# Mutating a minibinder against a Sphingobium OB-fold protein

The target was an OB-fold domain-containing protein from Sphingobium phenoxybenzoativorans; the sequence used may represent one domain of it.

Target sequence: MITAATDASPEAAAFQQAANESRLLFGHCSACDKPHYYPRRICPFCSSAEVEWLQAGGRGHIYSYSVVRKATPPYVTAYITLTEGVTMLTNLLAPDFDRLQIGDEVELLFVKGDDDQQSAFFHPIA

The binder was a helical minibinder of 67 residues.

Starting sequence: SDELMKMIERFFKRNPFAKEMFNELFEENGDPEEAFMELLQIAAYEGFPLEEQKELFEIVKAMDEEN

The predicted pose of the binder on its target:
Amino acid sequence: MITAATDASPEAAAFQQAANESRLLFGHCSACDKPHYYPRRICPFCSSAEVEWLQAGGRGHIYSYSVVRKATPPYVTAYITLTEGVTMLTNLLAPDFDRLQIGDEVELLFVKGDDDQQSAFFHPIA
Amino acid sequence: SDELMKMIERFFKRNPFAKEMFNELFEENGDPEEAFMELLQIAAYEGFPLEEQKELFEIVKAMDEEN
Repeated sequence: MITAATDASPEAAAFQQAANESRLLFGHCSACDKPHYYPRRICPFCSSAEVEWLQAGGRGHIYSYSVVRKATPPYVTAYITLTEGVTMLTNLLAPDFDRLQIGDEVELLFVKGDDDQQSAFFHPIA
Repeated sequence: SDELMKMIERFFKRNPFAKEMFNELFEENGDPEEAFMELLQIAAYEGFPLEEQKELFEIVKAMDEEN
């Protein structure tokens, strides 16, 4: 299962704090006008420090997915493209893996773990 | 399979640092599919170019299909 990054950087802490408030952050560079995920202080495309972190609206579509059947329990990892234009690696919650299709609309859902921290998941809608 | 091994060899030839990371992860896991999945998560977190991330994802998908 895709897990949050484990480094203790200020970026990771801010990302997790926003997640605990049910807010999914992504980065936007004002120098090159490109969004990125995970949010950074330096743009991964043009190296500008002119980066702001924005809250995603929580809608997107499946770009690609894989069902990890060996896992116990099996889970779904996916790249989704947010309506904001960034493609991100995440986990899908789906009642029926066999009904998933590339292009399906998905919506953000936060799940609270045993450590009282929230993590972003996505699930198909309609 | 021969196609999967070619995909892996090509990826590591282009990404020698990723090969070192994979070897460390595989040593810890003992399972190459899990090691590739962890490598993918690191690549996504570190902001590797999306094309490199997609190539890793295709390797993971191919390994799961062969199992």

The site on the target lay largely on strands, taking in Y63 through V68, Y75, T77 through Y79, and T87 through L89. It also included the target's N-terminal region and its loop residues Y37, Y38, R40 and K70. The starting binder faced this surface with helices 3 and 4.

All structures and effects described here came from computation, and none from experiment. Each round mutated the parent sequence, meaning the best design up to that point, and was compared with it.

## Round 1: M37E

For the M37E variant, the interface with the target was predicted to bind no differently. Binder M37, on helix 3, had only grazed target I2, V68, Y75 and T77, and the glutamate grazed just Y75. The methionine probably supplied too little packing for its loss to matter. The mutation was not kept.

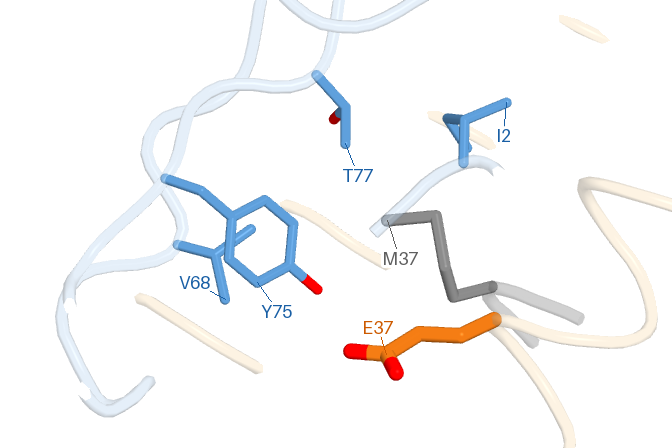
M37E, with the old side chain in gray, the new one in orange, and target I2, V68, Y75 and T77 in blue. In every panel, a dashed line is a polar contact in that particular model; the discussion ignores those that don't recur across predictions.

## Round 2: D31E

With D31E on the binder, predicted affinity roughly matched that of the parent sequence. D31, in a binder loop, had formed a salt bridge with target K70, whereas the longer glutamate made no lasting contact. That ion pair apparently contributed little, as is common where water competes for the charges. D31 stayed.

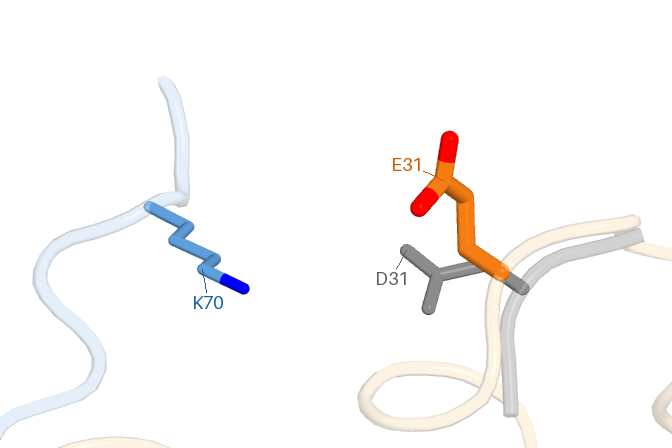
Binder mutation D31E, shown with target K70.

## Round 3: E33G, L50S and F57V

In the E33G/L50S/F57V variant, predicted recognition of the target was far poorer. On helix 3, binder E33 had paired with target K70. On helix 4, L50 had rested against target Y79 and T87, and F57 had spread across target S64, Y65, S66, T77 and Y79.

The variant could not be placed reliably on the target, so its contacts were unknown. Shrinking the large hydrophobic side chains was a plausible cause, though the effects of the three mutations could not be separated. All were discarded.

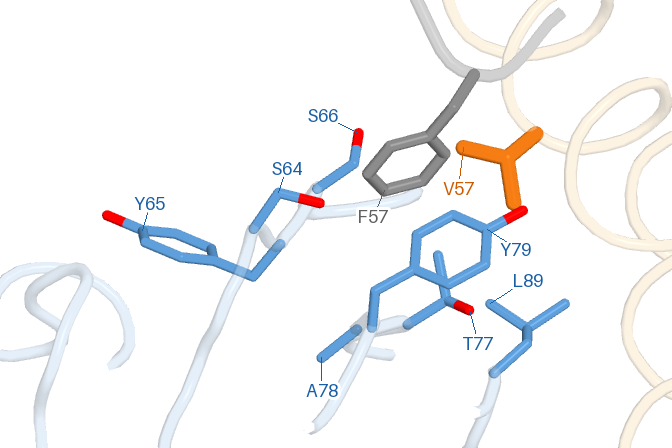
F57V with target S64, Y65, S66, T77, A78, Y79 and L89.

## Round 4: E33V

For E33V, the predicted outcome was essentially no change in affinity. This helix 3 position gave up its salt bridge to target K70 for a light touch on target V68. Elsewhere, binder E34 and M37 picked up contacts with target Y75, and binder D64 gained a backbone hydrogen bond to target K70. The salt bridge seemed either dispensable or readily offset. The parent sequence stood.

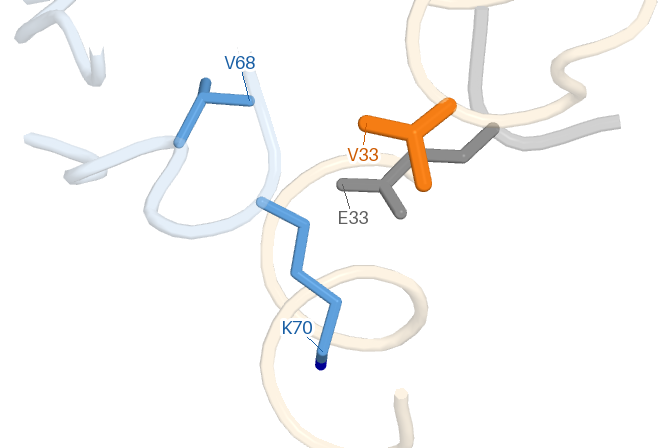
E33V, shown with target V68 and K70.

## Round 5: E46W

By the model's reckoning, the E46W variant was a weaker binder than the parent sequence. Binder E46, on helix 3, had sat near the like charge of target D7, so removing the acid might have relieved a repulsion. With tryptophan, however, no dependable binding arrangement emerged. The bulky ring may have been hard to accommodate, but there were no contacts to confirm this. E46 was retained.

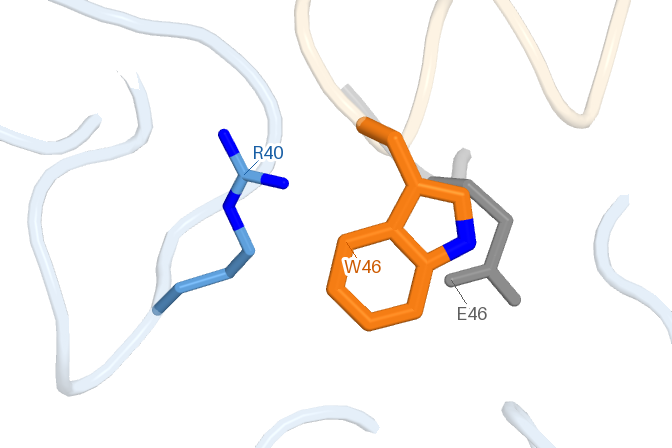
Binder mutation E46W with target R40.

## Round 6: L40V

For the L40V variant, the interface was predicted to bind about as well as before. Binder L40, on helix 3, had leaned on target Y79 and L89; the shorter valine reached only L89. Binder K61 meanwhile gained a hydrogen bond to target S64. A smaller aliphatic side chain appeared sufficient here, but it was not carried forward.

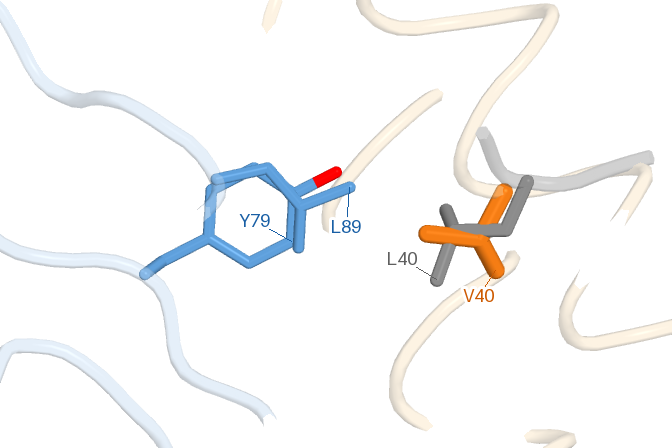
L40V, shown with target Y79 and L89.

## Round 7: Y45K

With Y45K on the binder, computed affinity was about level with the parent sequence. The helix 3 tyrosine had lain against target A5, D7 and Y38 and hydrogen-bonded to target D7 and S9. Lysine kept only the packing on Y38 and the position's backbone hydrogen bond to target R40. Those may have been the useful interactions, or the positive charge may have compensated near the acidic D7. Y45 remained.

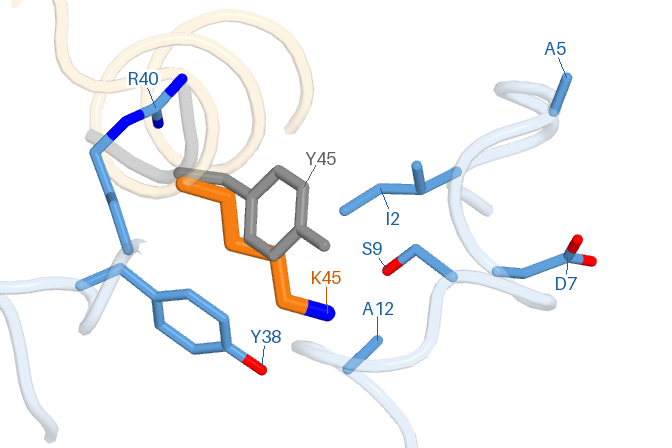
Y45K with target residues including A5, D7, S9, Y38 and R40.

## Round 8: K54L

In the K54L variant, modelled recognition of the target was far better. Binder K54, on helix 4, had packed against target Y63 and hydrogen-bonded to it. Leucine lost the hydrogen bond but nestled against target Y79 as well as Y63. A nonpolar side chain probably suited these aromatic rings because it could cover them without drawing a charge out of water. K54L entered the parent sequence.

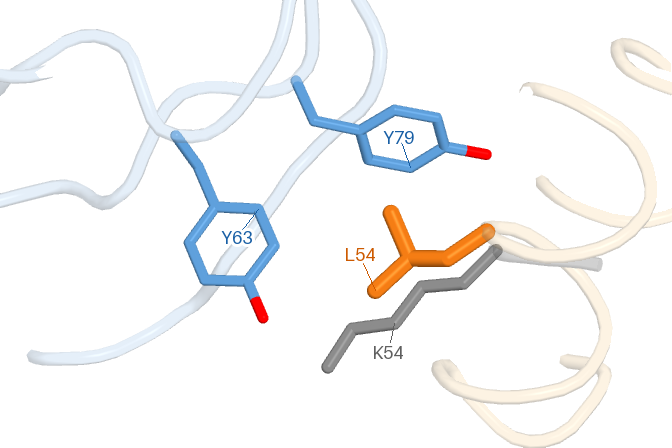
K54L, shown with target Y63 and Y79.

## Round 9: E52V

For E52V, the predicted outcome was a gain of affinity. Neither glutamate nor valine at this helix 4 position stayed in touch with the target, so the contacts did not explain the result. An indirect effect on the binder's charge or internal packing was possible. E52V was carried forward alongside K54L.

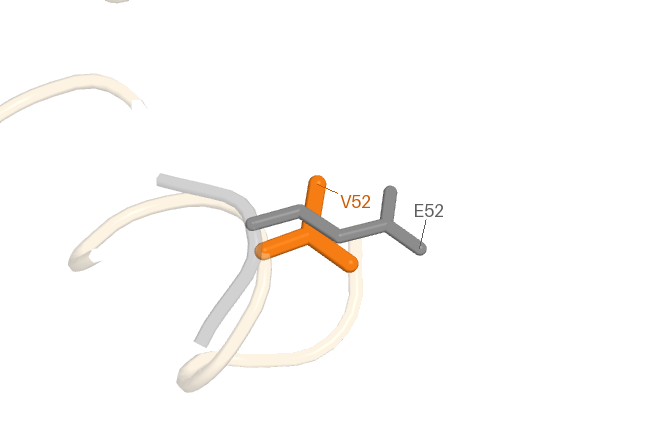
E52V on the binder, with no target residue near enough to draw.

## Round 10: L50R

By the model's reckoning, the L50R variant bound more weakly than the parent sequence. Binder L50, on helix 4, had touched target Y79 and T87, while arginine retained only T87. A hydrogen bond gained between binder Q41 and the backbone of target T3 did not make up the difference. Lost nonpolar cover over Y79 was the likely cost, consistent with the round that included L50S. Leucine stayed.

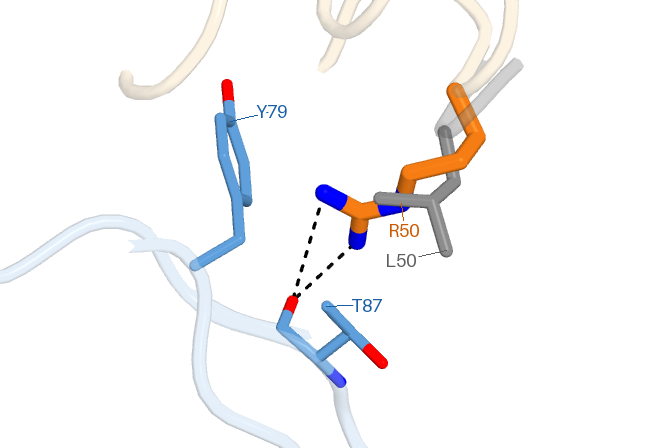
L50R with target Y79 and T87.

## Round 11: A44E, F57L and E58I

For the A44E/F57L/E58I variant, the interface was predicted to bind far worse. On helix 3, E44 kept alanine's contact with target L89, reached target Y37 and hydrogen-bonded to the L89 backbone. On helix 4, L57 met the same strand residues as the phenylalanine had, while I58 lost a faint touch on target S64. Binder Y45 lost its backbone bond to target R40, and binder K61 let go of target S64 and S66, although binder D64 gained packing against target R69.

A partly buried charge at position 44 or the missing aromatic face at 57 could have been responsible, but neither was isolated. The set was dropped.

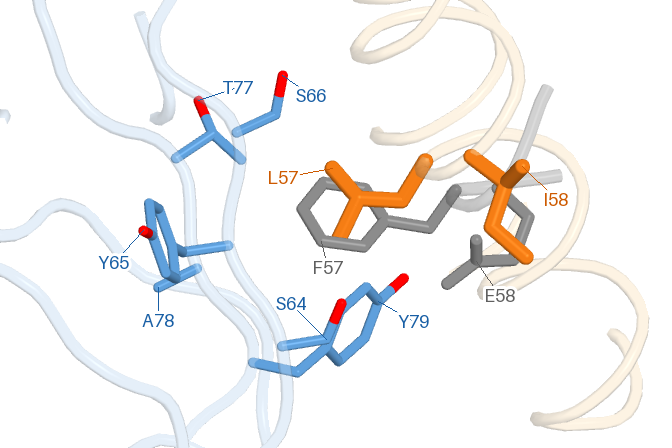
F57L and E58I with target S64, Y65, S66, T77, A78 and Y79.

## Round 12: Q53E

With Q53E on the binder, predicted affinity fell far below that of the parent sequence. Glutamine and glutamate at this helix 4 position each packed against target Y79 and hydrogen-bonded to it, and binder Q41 gained a bond to the target T3 backbone. The contacts therefore did not account for the loss. As the side chains are similar in shape, the cost of partly burying a carboxylate was a reasonable inference. Q53 was retained.

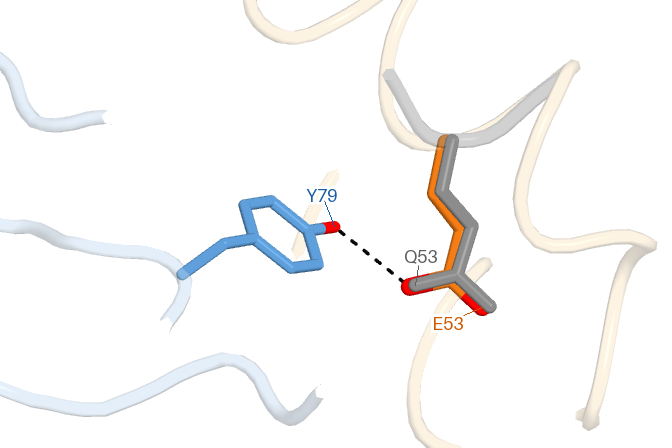
Binder mutation Q53E with target Y79.

## Round 13: L40I

In the L40I variant, predicted recognition of the target was intact. Isoleucine on helix 3 rested against target Y79 and L89, just as leucine had. Together with L40V, this suggested that the exact shape of the aliphatic group mattered little. The parent sequence was unchanged.

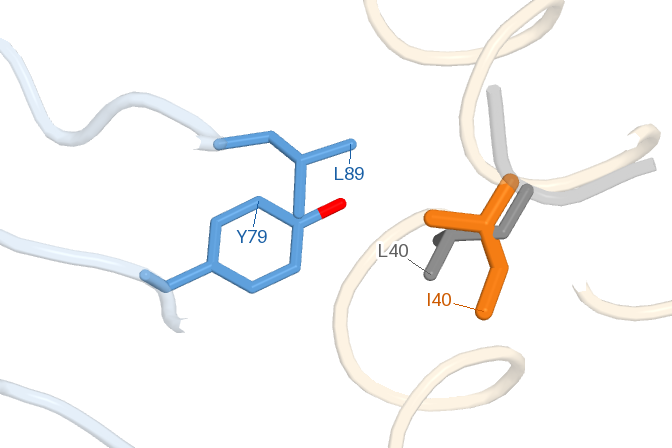
L40I, shown with target Y79 and L89.

## Round 14: A44Q

For A44Q, the predicted outcome was a gain of affinity. Alanine on helix 3 had reached only target L89. Glutamine kept that contact, extended to target Y37 and hydrogen-bonded to the L89 backbone. Hydrogen bonds also appeared from binder Y45 to target S9 and from binder D64 to target S66.

The longer side chain probably filled spare room while satisfying a backbone polar group. Glutamate had made the same contacts in round 11, but its accompanying mutations prevented a direct comparison of acid and amide. A44Q joined the parent sequence.

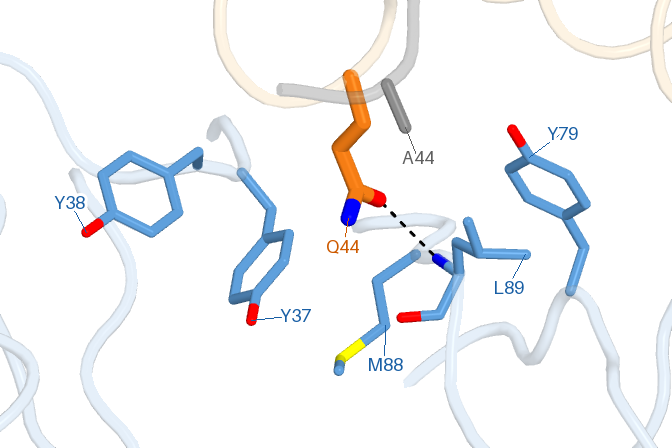
A44Q with target Y37, Y38, Y79, M88 and L89.

## Round 15: L40I, L54A and E58Y

By the model's reckoning, the L40I/L54A/E58Y variant was a far weaker binder than the parent sequence. I40, on helix 3, held target L89 but no longer Y79. On helix 4, A54 lost the packing against target Y63 and Y79, and Y58 found no stable partner where glutamate had brushed target S64. Binder M37, L50 and F57 gained packing, while binder Y45, K61 and D64 lost hydrogen bonds to target serines.

Since L40I alone had been neutral and introducing L54 had helped greatly, L54A was the leading suspect, though E58Y or a combined effect could not be excluded. None was kept.

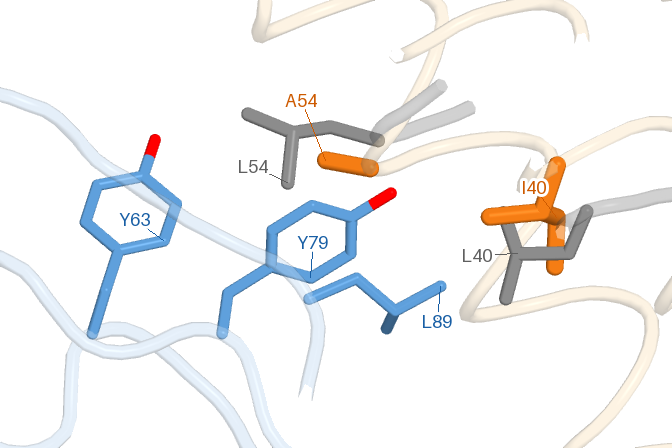
L40I and L54A with target Y63, Y79 and L89.

## Round 16: Q53E

For the Q53E variant, now made on a parent sequence carrying A44Q, the interface was predicted to bind worse. Packing and hydrogen bonding to target Y79 again survived, and binder D31 and E33 gained contacts with target K70. The loss was less severe than in round 12, but it again suggested that negative charge was unwelcome beside Y79. Glutamine stayed.

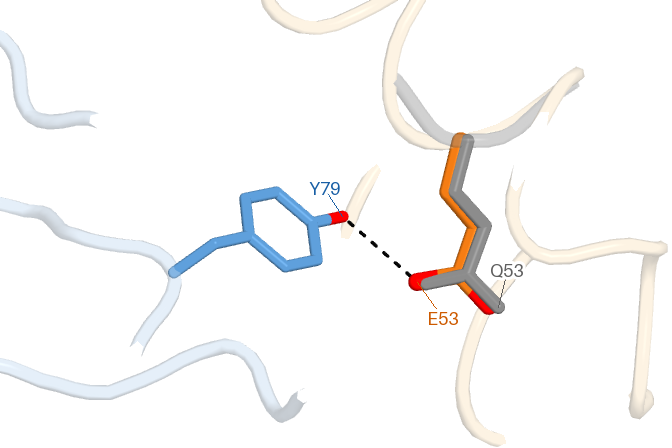
Q53E, shown with target Y79.

## Round 17: E20K

With E20K on the binder, expected affinity about matched that of the parent sequence. This helix 2 position made no persistent target contact with either charge, which probably explained its tolerance. Binder D31 gained a salt bridge to target K70 and binder E33 packed against the same lysine, without evident benefit. The mutation was not adopted.

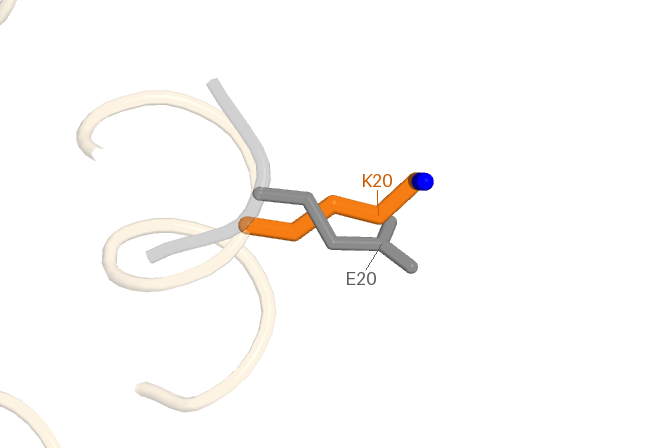
E20K on the binder, with no target residue close enough to show.

## Round 18: M37I, D64A and E65A

In the M37I/D64A/E65A variant, predicted recognition of the target was better. On helix 3, M37 had by now settled against target T77, and isoleucine packed against target V68 instead. On helix 4, D64 had hydrogen-bonded to target S66 and touched V68, whereas alanine only skimmed target S66 and V67. Binder position 65 had no lasting contact before or after. Binder E46 gained a backbone hydrogen bond to target R40, and binder K61 lost its packing on target S66.

Hydrophobic contact with V68, reduced negative charge and alanine's preference for helices could each have helped, so no single mutation could be credited. All three were kept.

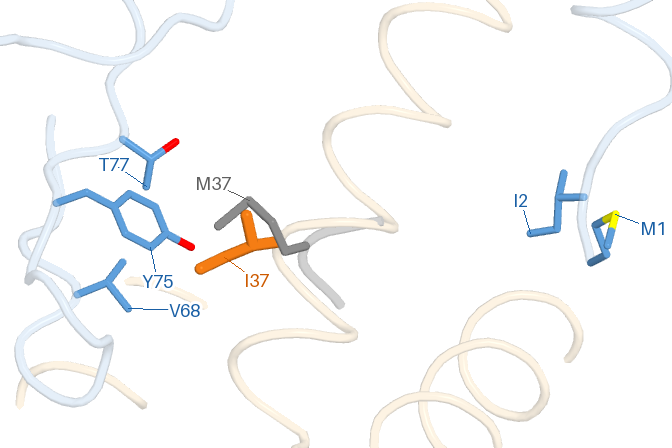
M37I with target M1, I2, V68, Y75 and T77.

## The final design

The best design overall came from round 18 and carried M37I, A44Q, E52V, K54L, D64A and E65A. It was predicted to bind far better than the starting design, and its interface was modelled with confidence.

Final sequence: SDELMKMIERFFKRNPFAKEMFNELFEENGDPEEAFIELLQIAQYEGFPLEVQLELFEIVKAMAAEN

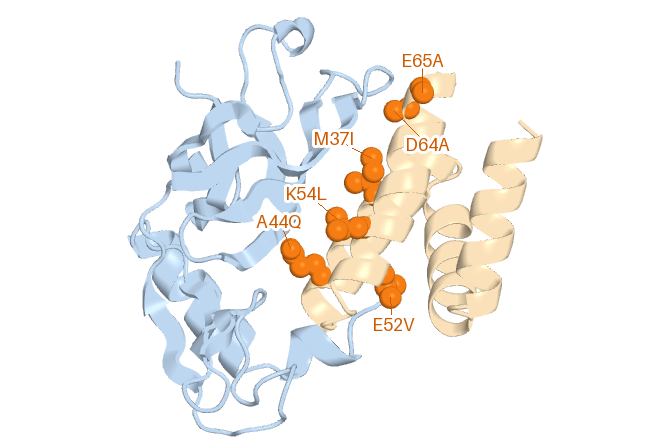
The whole final complex, with the target in pale blue, the binder in pale orange, and side chains that differ from the start as orange spheres.

## What the predictions favored

The predictions favored an uncharged, largely hydrophobic face on binder helix 4, laid over target Y79 and its neighbors. That meant leucine at position 54 against target Y63 and Y79, leucine at 50 against target Y79 and T87, and neutral glutamine at 53 bonded to Y79. Phenylalanine at 57 spanned the strands and looked worth preserving, though it was only changed alongside other residues.

On helix 3, they favored glutamine at 44, reaching target Y37 and the L89 backbone, and accepted leucine, isoleucine or valine at 40. Elsewhere, valine at binder position 52 helped without steady contact, and I37, A64 and A65 helped as a group. Salt bridges to target K70 appeared to matter little.

The changes to avoid were a charge beside target Y79, as in L50R and Q53E, tryptophan at binder position 46, and combinations that shrank the hydrophobic side chains at binder positions 50, 54 or 57.